Student: Which surface of the target does this nanobody cover? The target is a Pseudomonas peptidase, or possibly one domain of it.

Target sequence: MGMNRPSQKLRQELLDMAATGDELVTEVSRIAERCDEMAAFLLRGLLGRMYDNVVQLEALAEEVRAGRIVRQSPDES

Starting nanobody: QLQLVESGGGLVQAGGSMRLSCAASGTATILAMGWHRQAPGKQRELVARIGPFAIRYDDSVKGRFTISRDNTKNTVYLQMNSLKVEDTAVYYCAALGRYYEGGGDLFLLYWGQGTQVTVSS

The two are predicted to dock like this:
Amino acid sequence: MGMNRPSQKLRQELLDMAATGDELVTEVSRIAERCDEMAAFLLRGLLGRMYDNVVQLEALAEEVRAGRIVRQSPDES
Amino acid sequence: QLQLVESGGGLVQAGGSMRLSCAASGTATILAMGWHRQAPGKQRELVARIGPFAIRYDDSVKGRFTISRDNTKNTVYLQMNSLKVEDTAVYYCAALGRYYEGGGDLFLLYWGQGTQVTVSS
Repeated sequence: MGMNRPSQKLRQELLDMAATGDELVTEVSRIAERCDEMAAFLLRGLLGRMYDNVVQLEALAEEVRAGRIVRQSPDES
Repeated sequence: QLQLVESGGGLVQAGGSMRLSCAASGTATILAMGWHRQAPGKQRELVARIGPFAIRYDDSVKGRFTISRDNTKNTVYLQMNSLKVEDTAVYYCAALGRYYEGGGDLFLLYWGQGTQVTVSS
């Protein structure tokens, strides 16, 4: 695993954003349970788009861990 | 579209171990599974979640609890080691499911019935 310090930080940033997104998915899901059928249907559609972002952020974090994405050291560039 | 059944709870002494299981059945596609817990007088909080690319633990359980998922079935496990009195709570299995309705993908967070875990000193 050849992750430099900037790449390690990038990975953690992506995972933190994904965690925030996951918390939002949970909260919107709770709101949808309390809504009428039309509002709940619309919110559950929005949940899909929100969760797609979480998955994308987690996938990017995995690419950083695997070495396919590397952040250049700011001290040398 | 998805039913979650927890098992494995009970009484255990502090310092002990316990394993929870949650079996999912139904027609929804499961994207992530996890465990939440609710202690008396407190809000339900995330304990651990296993998703397609990452596992997340609450800070209070890191290093003590391990979440895992059976690749051949929709079953998630929570191995709880070095249990503390503070871990006493009702533990709920949760699953994020995807299903098709009204011409699009919809997502729903499903919950189990909960299983009591009591840690005595």

Tutor: It covers a helical surface that mixes charged and hydrophobic side chains. CDR2 lies near the target's D22, V55 and E58, CDR1 meets its Y51, and CDR3 reaches its T26, F41 and R44. Numbering is sequential along each chain, with no antibody scheme. The structures are computed, so every effect on binding is a prediction rather than a measurement. Each trial mutates the template, meaning the best nanobody so far, and is compared with it.

Student: What does R49Y/F107T do?

Tutor: It is predicted to destabilize the complex. In the template, binder R49 forms salt bridges with target D22 and E58, while binder F107 rests against target L47 and G48. The variant cannot be placed reliably, so blaming lost charge or lost packing is only an inference.

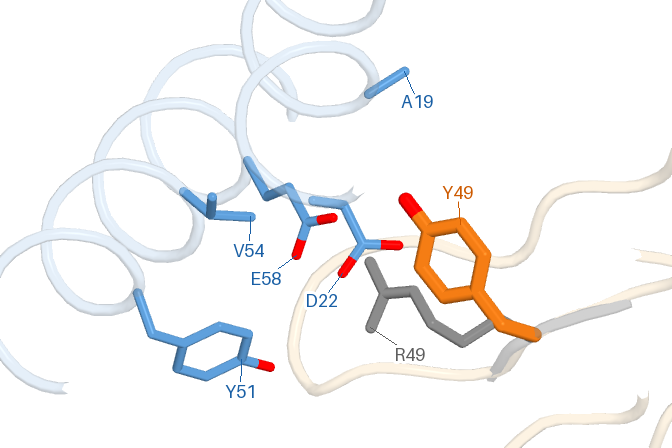
R49Y is overlaid on the template pose near target D22, Y51 and E58, with the old side chain gray, the new one orange and target residues blue. Each close-up shows one of several predicted models, with close polar atoms joined by dashes; only those that persist from model to model count as bonds in the text.

Student: And F53Y/L96T?

Tutor: That pair is predicted to be advantageous, and it becomes the template. In CDR2, Y53 keeps the phenylalanine's contacts with target V55, E58 and A59 and also reaches E62. In CDR3, the smaller T96 largely lets go of target Y51. Elsewhere, binder R98 gains a salt bridge to target D52 and a hydrogen bond to the target's G48 backbone. A hydroxyl may suit the acidic edge, but neither mutation can be credited separately.

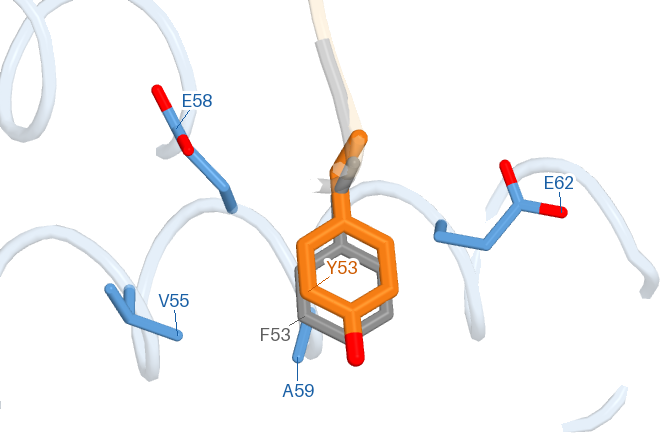
F53Y is shown with target V55, E58, A59 and E62.

Student: What about G102W in CDR3?

Tutor: It is predicted to be tolerated, with no real change, so the template stays. Glycine only grazes target F41, and tryptophan does no more despite its large ring.

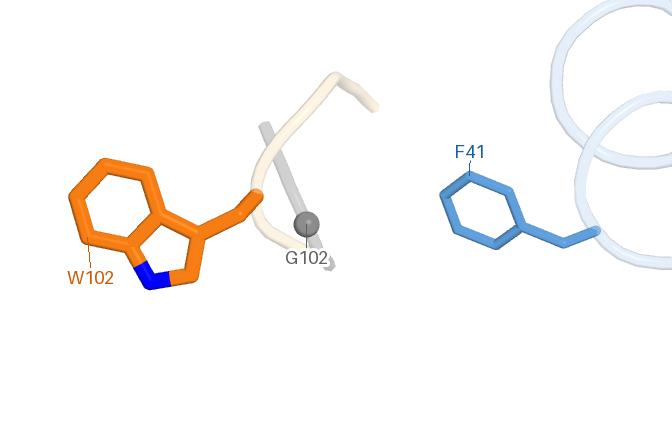
G102W is shown beside target F41.

Student: How does L106K/F107Y fare?

Tutor: The prediction is that it destabilizes the complex. Binder L106 lies against target F41 and R44, and binder F107 now against target V25, L47 and Y51. Lysine could be repelled by that arginine, and a hydroxyl could be costly to bury, but there is no dependable pose to check either idea.

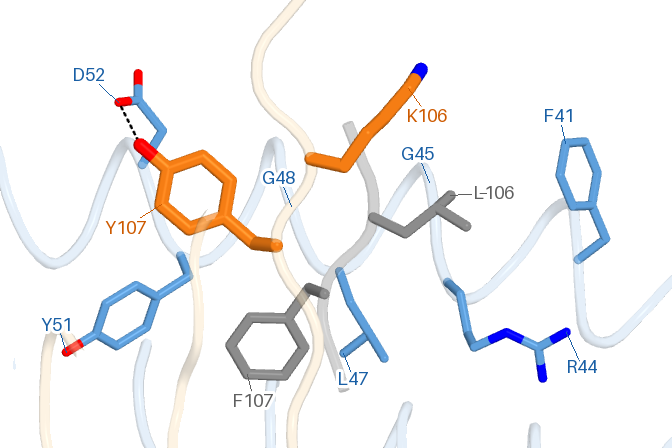
L106K/F107Y is shown with target F41, R44, L47 and Y51.

Student: What happens with R56H/T96V?

Tutor: This trial is predicted to be severely damaging. The template's R56, in CDR2, touches target A19 and pairs with target D22 and E58, whereas its T96 hardly meets target Y51. A shorter, mostly neutral histidine probably cannot keep those salt bridges, though the variant's placement is uncertain and valine may contribute.

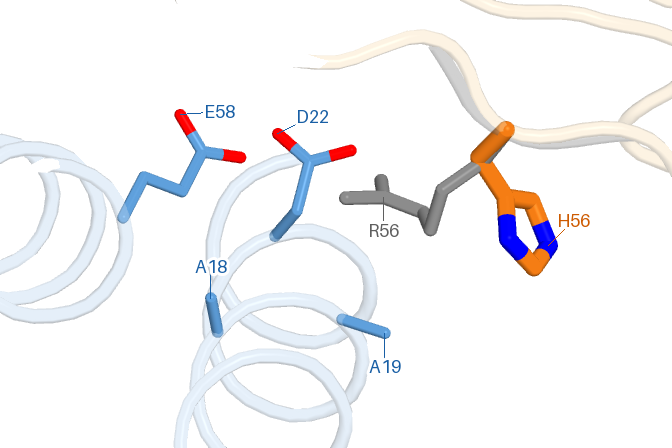
R56H is overlaid on the template pose near target A19, D22 and E58.

Student: And R49L/L106K?

Tutor: It is predicted to destabilize the complex greatly. Binder R49 has its two salt bridges and a hydrogen bond to target Y51, none of which a leucine side chain can make. Lysine again replaces the leucine beside target F41 and R44. No trustworthy pose emerges, and both mutations may matter.

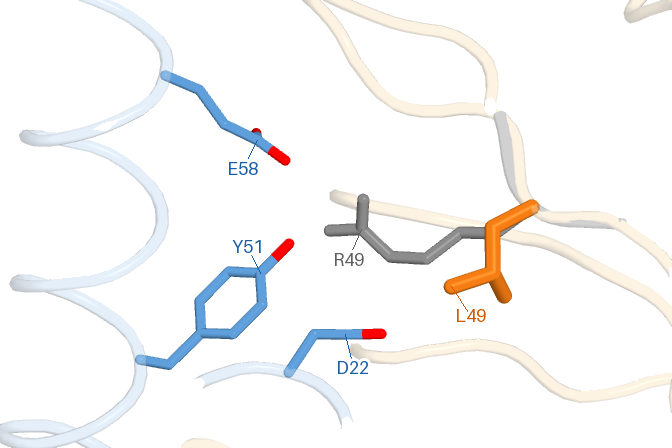
R49L is overlaid on the template pose near target D22, Y51 and E58.

Student: What comes of G51N/F107V?

Tutor: The pair is predicted to be tolerated, without gain, and is not kept. In CDR2, N51 meets target V55, where glycine had no steady contact. V107 touches target G48, giving up the phenylalanine's packing and its backbone hydrogen bond to target R44. The pose shifts: binder H36 and Q43 gain hydrogen bonds to target Y51 and E27, while binder L31, R49 and Y53 each lose a packing contact. Gains and losses may cancel.

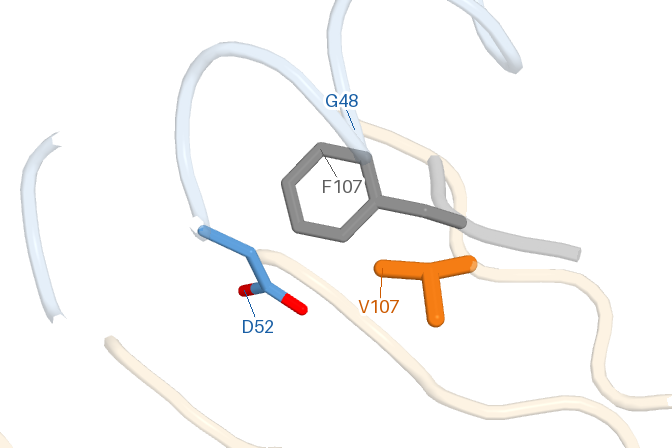
F107V is shown near target G48 and D52, with the old binder overlaid on the new pose.

Student: How about R49Y/F107V?

Tutor: That combination is predicted to be highly damaging, and it yields no reliable pose. Valine shrinks the side chain facing target L47, while tyrosine removes the positive charge between target D22 and E58, plausibly a costly loss.

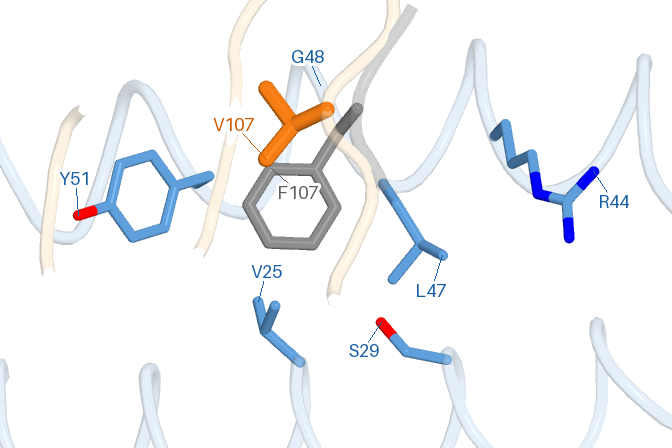
F107V is overlaid on the template pose near target V25, R44, L47 and Y51.

Student: And F107V alone?

Tutor: It is predicted to stabilize the complex greatly and is carried forward. V107 keeps the backbone hydrogen bond to target R44 and sits against target L47 and G48, where the ring met V25, L47 and Y51. Binder T96 now packs against target Y51, and the backbone of binder L109 bonds to target S29. A compact side chain may let CDR3 settle more closely. By comparison, G51N cancels this benefit, and R49Y turns it into a large loss.

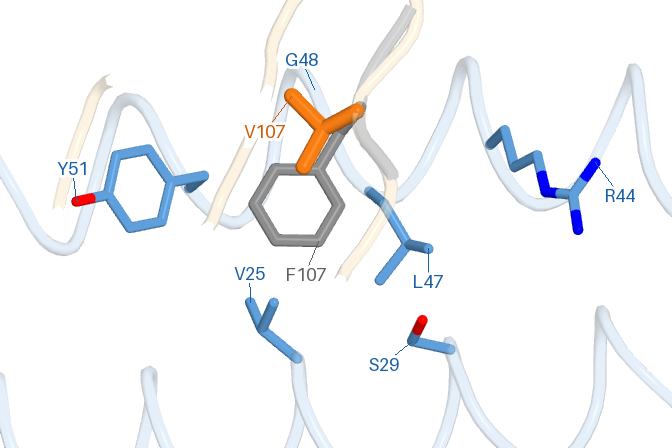
F107V is shown with target R44, L47, G48 and Y51.

Student: What does G102L/L109Q do?

Tutor: It is predicted to be tolerated, about level with the template, which stays. L102 leans on target F41, which glycine only brushed. Q109 keeps the backbone bond to target S29 and packing against target T26, trading its packing against S29 for a hydrogen bond to T26. The added contacts bring no evident benefit.

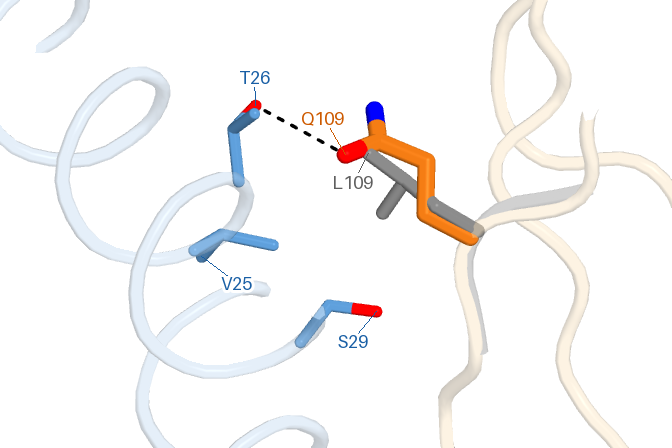
L109Q is shown with target V25, T26 and S29.

Student: And L108Q/L109T?

Tutor: These CDR3 mutations are predicted to be advantageous, and both enter the template. Q108 lies along target R44 as leucine did and adds a hydrogen bond to it. T109 retains the backbone bond to target S29 but gives up packing there and at T26, which the binder's framework W111 now contacts. An amide may suit the arginine, and threonine may make room for tryptophan, but their effects are not separated.

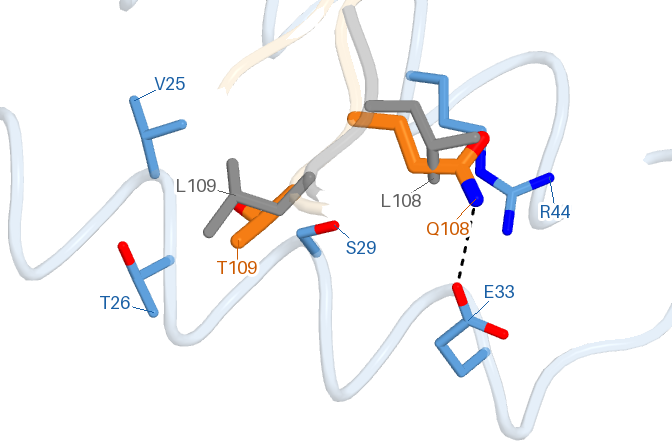
L108Q/L109T is shown with target T26, S29, E33 and R44.

Student: What follows from R49I/R56G?

Tutor: The complex is predicted to be strongly destabilized. Both binder arginines form salt bridges with target D22, and binder R49 also pairs with target E58. The new arrangement is uncertain, but neither replacement can balance that acidic patch.

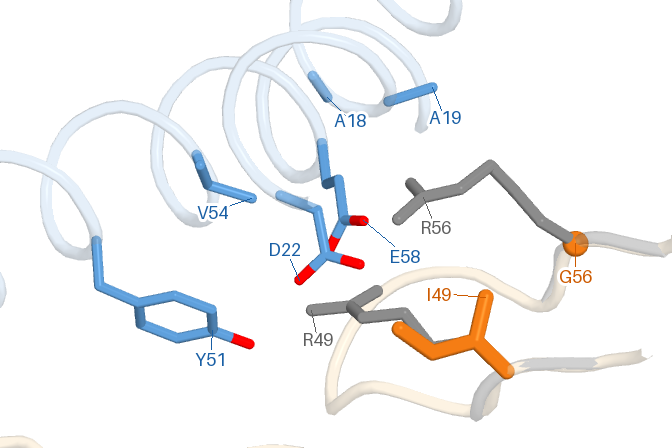
R49I/R56G is overlaid on the template pose near target A19, D22, Y51 and E58.

Student: How does D105T/T109R do?

Tutor: It is predicted to be damaging. Binder position 105 stays at the margin, near target R44 and G45. R109 keeps the backbone bond and adds a salt bridge to target D22 and a hydrogen bond to target T26. However, binder R56 loses its bridge to D22, binder W111 leaves T26, and binder R98 loses its bond to target G48. The new arginine may displace more than it supplies.

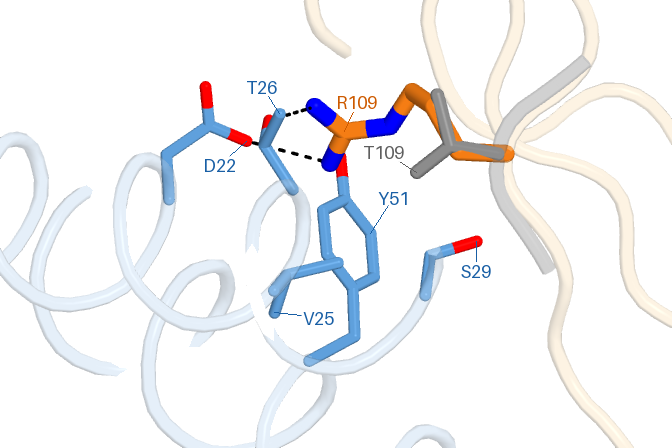
T109R is shown with target D22, T26 and S29.

Student: What about R98F?

Tutor: This single CDR3 mutation is predicted to destabilize the complex severely. Phenylalanine can replace neither the arginine's salt bridge to target D52 nor its hydrogen bond to the target's G48 backbone. That is the likely cause, although the variant has no convincing pose.

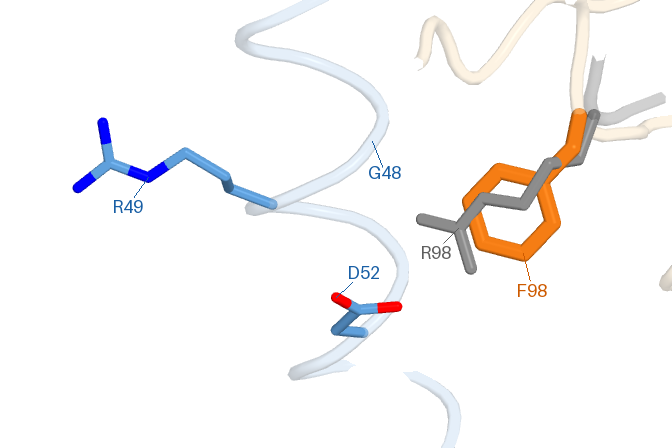
R98F is overlaid on the template pose near the target's G48, R49 and D52.

Student: And R49G/Y99H?

Tutor: It is predicted to be very damaging. Glycine removes the side chain linking target D22, E58 and Y51, while the template's Y99 merely skims target R44. The lost arginine is the likelier cause, with no reliable pose to confirm it.

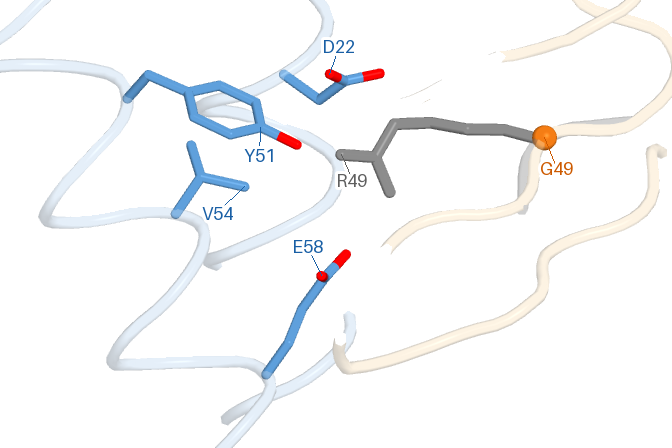
R49G is overlaid on the template pose near target D22, Y51, V54 and E58.

Student: What does A32V/R49G give?

Tutor: A large destabilization of the complex is predicted. Binder A32, in CDR1, scarcely reaches target Y51, and where valine would sit is unclear because the variant cannot be placed confidently. Losing the same arginine's contacts could explain both glycine trials.

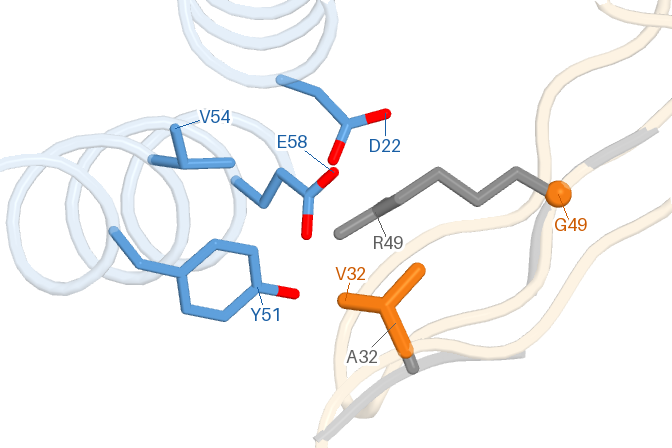
A32V/R49G is overlaid on the template pose near target D22, Y51 and E58.

Student: How about L31V/A32I?

Tutor: The pair is predicted to be damaging. V31 still contacts target Y51, and I32 now presses on it too, but binder R49 loses its hydrogen bond to that tyrosine. Reshaping CDR1 may disturb how the ring is held.

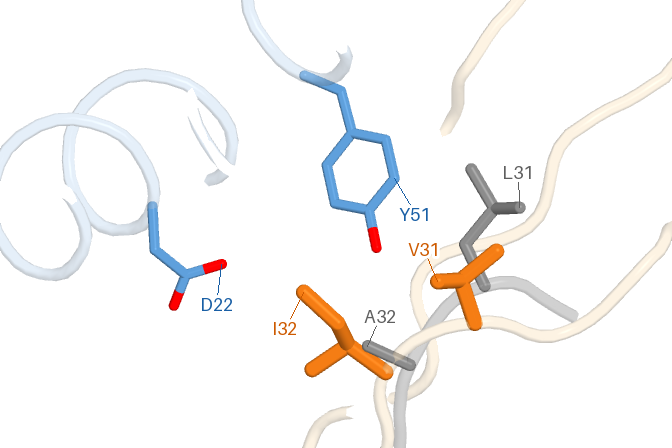
L31V/A32I is shown with target D22 and Y51.

Student: And L31F/Y99N?

Tutor: It is predicted to destabilize the complex. F31 meets target Y51 as leucine did, N99 loses a faint contact with target R44, and binder T109 gains packing against target T26. These contacts do not clearly explain the result.

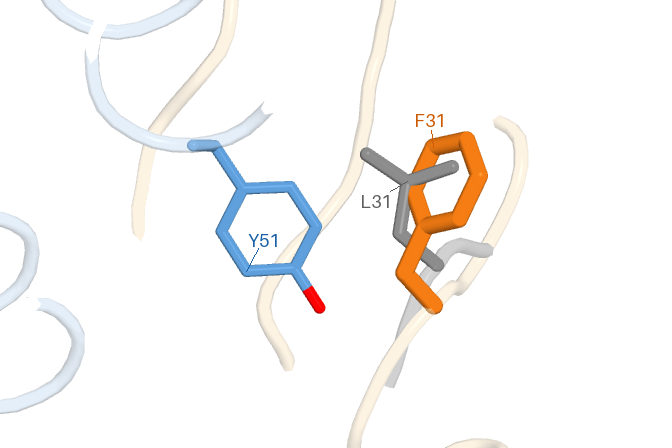
L31F is shown beside target Y51.

Student: Which design is best overall?

Tutor: The one carrying F53Y/L96T/F107V/L108Q/L109T, which is predicted to form a much more stable complex than the starting nanobody.

Final sequence: QLQLVESGGGLVQAGGSMRLSCAASGTATILAMGWHRQAPGKQRELVARIGPYAIRYDDSVKGRFTISRDNTKNTVYLQMNSLKVEDTAVYYCAATGRYYEGGGDLVQTYWGQGTQVTVSS

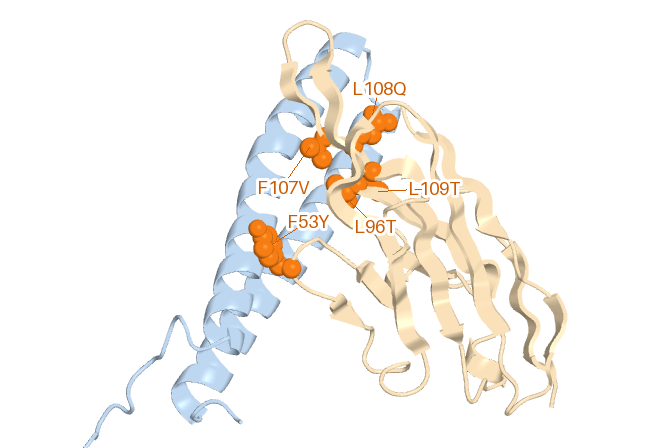
The whole final complex is shown with the target pale blue, the binder pale orange and side chains that differ from the start as orange spheres.

Student: So what does this target want from a binder?

Tutor: The predictions favor arginines facing its acidic residues: binder R49 at target D22 and E58, binder R56 at target D22, and binder R98 at target D52. The evidence is most direct for positions 98 and 49, since 56 changes only alongside other mutations.

In CDR3, they favor a compact valine at 107 against target L47 and G48, with backbone hydrogen bonds from 107 and 109 to target R44 and S29. With support only from paired mutations, they also favor binder L106 against target F41, L31 and a small A32 beside target Y51, and the binder pairs Y53 with T96 and Q108 with T109.

They argue against removing those arginines, and against the tested combinations that put positive charge at binder 106 or 109 or reshape CDR1. Extra bulk at binder 102 shows no predicted benefit, and a new contact is best judged alongside the ones it displaces.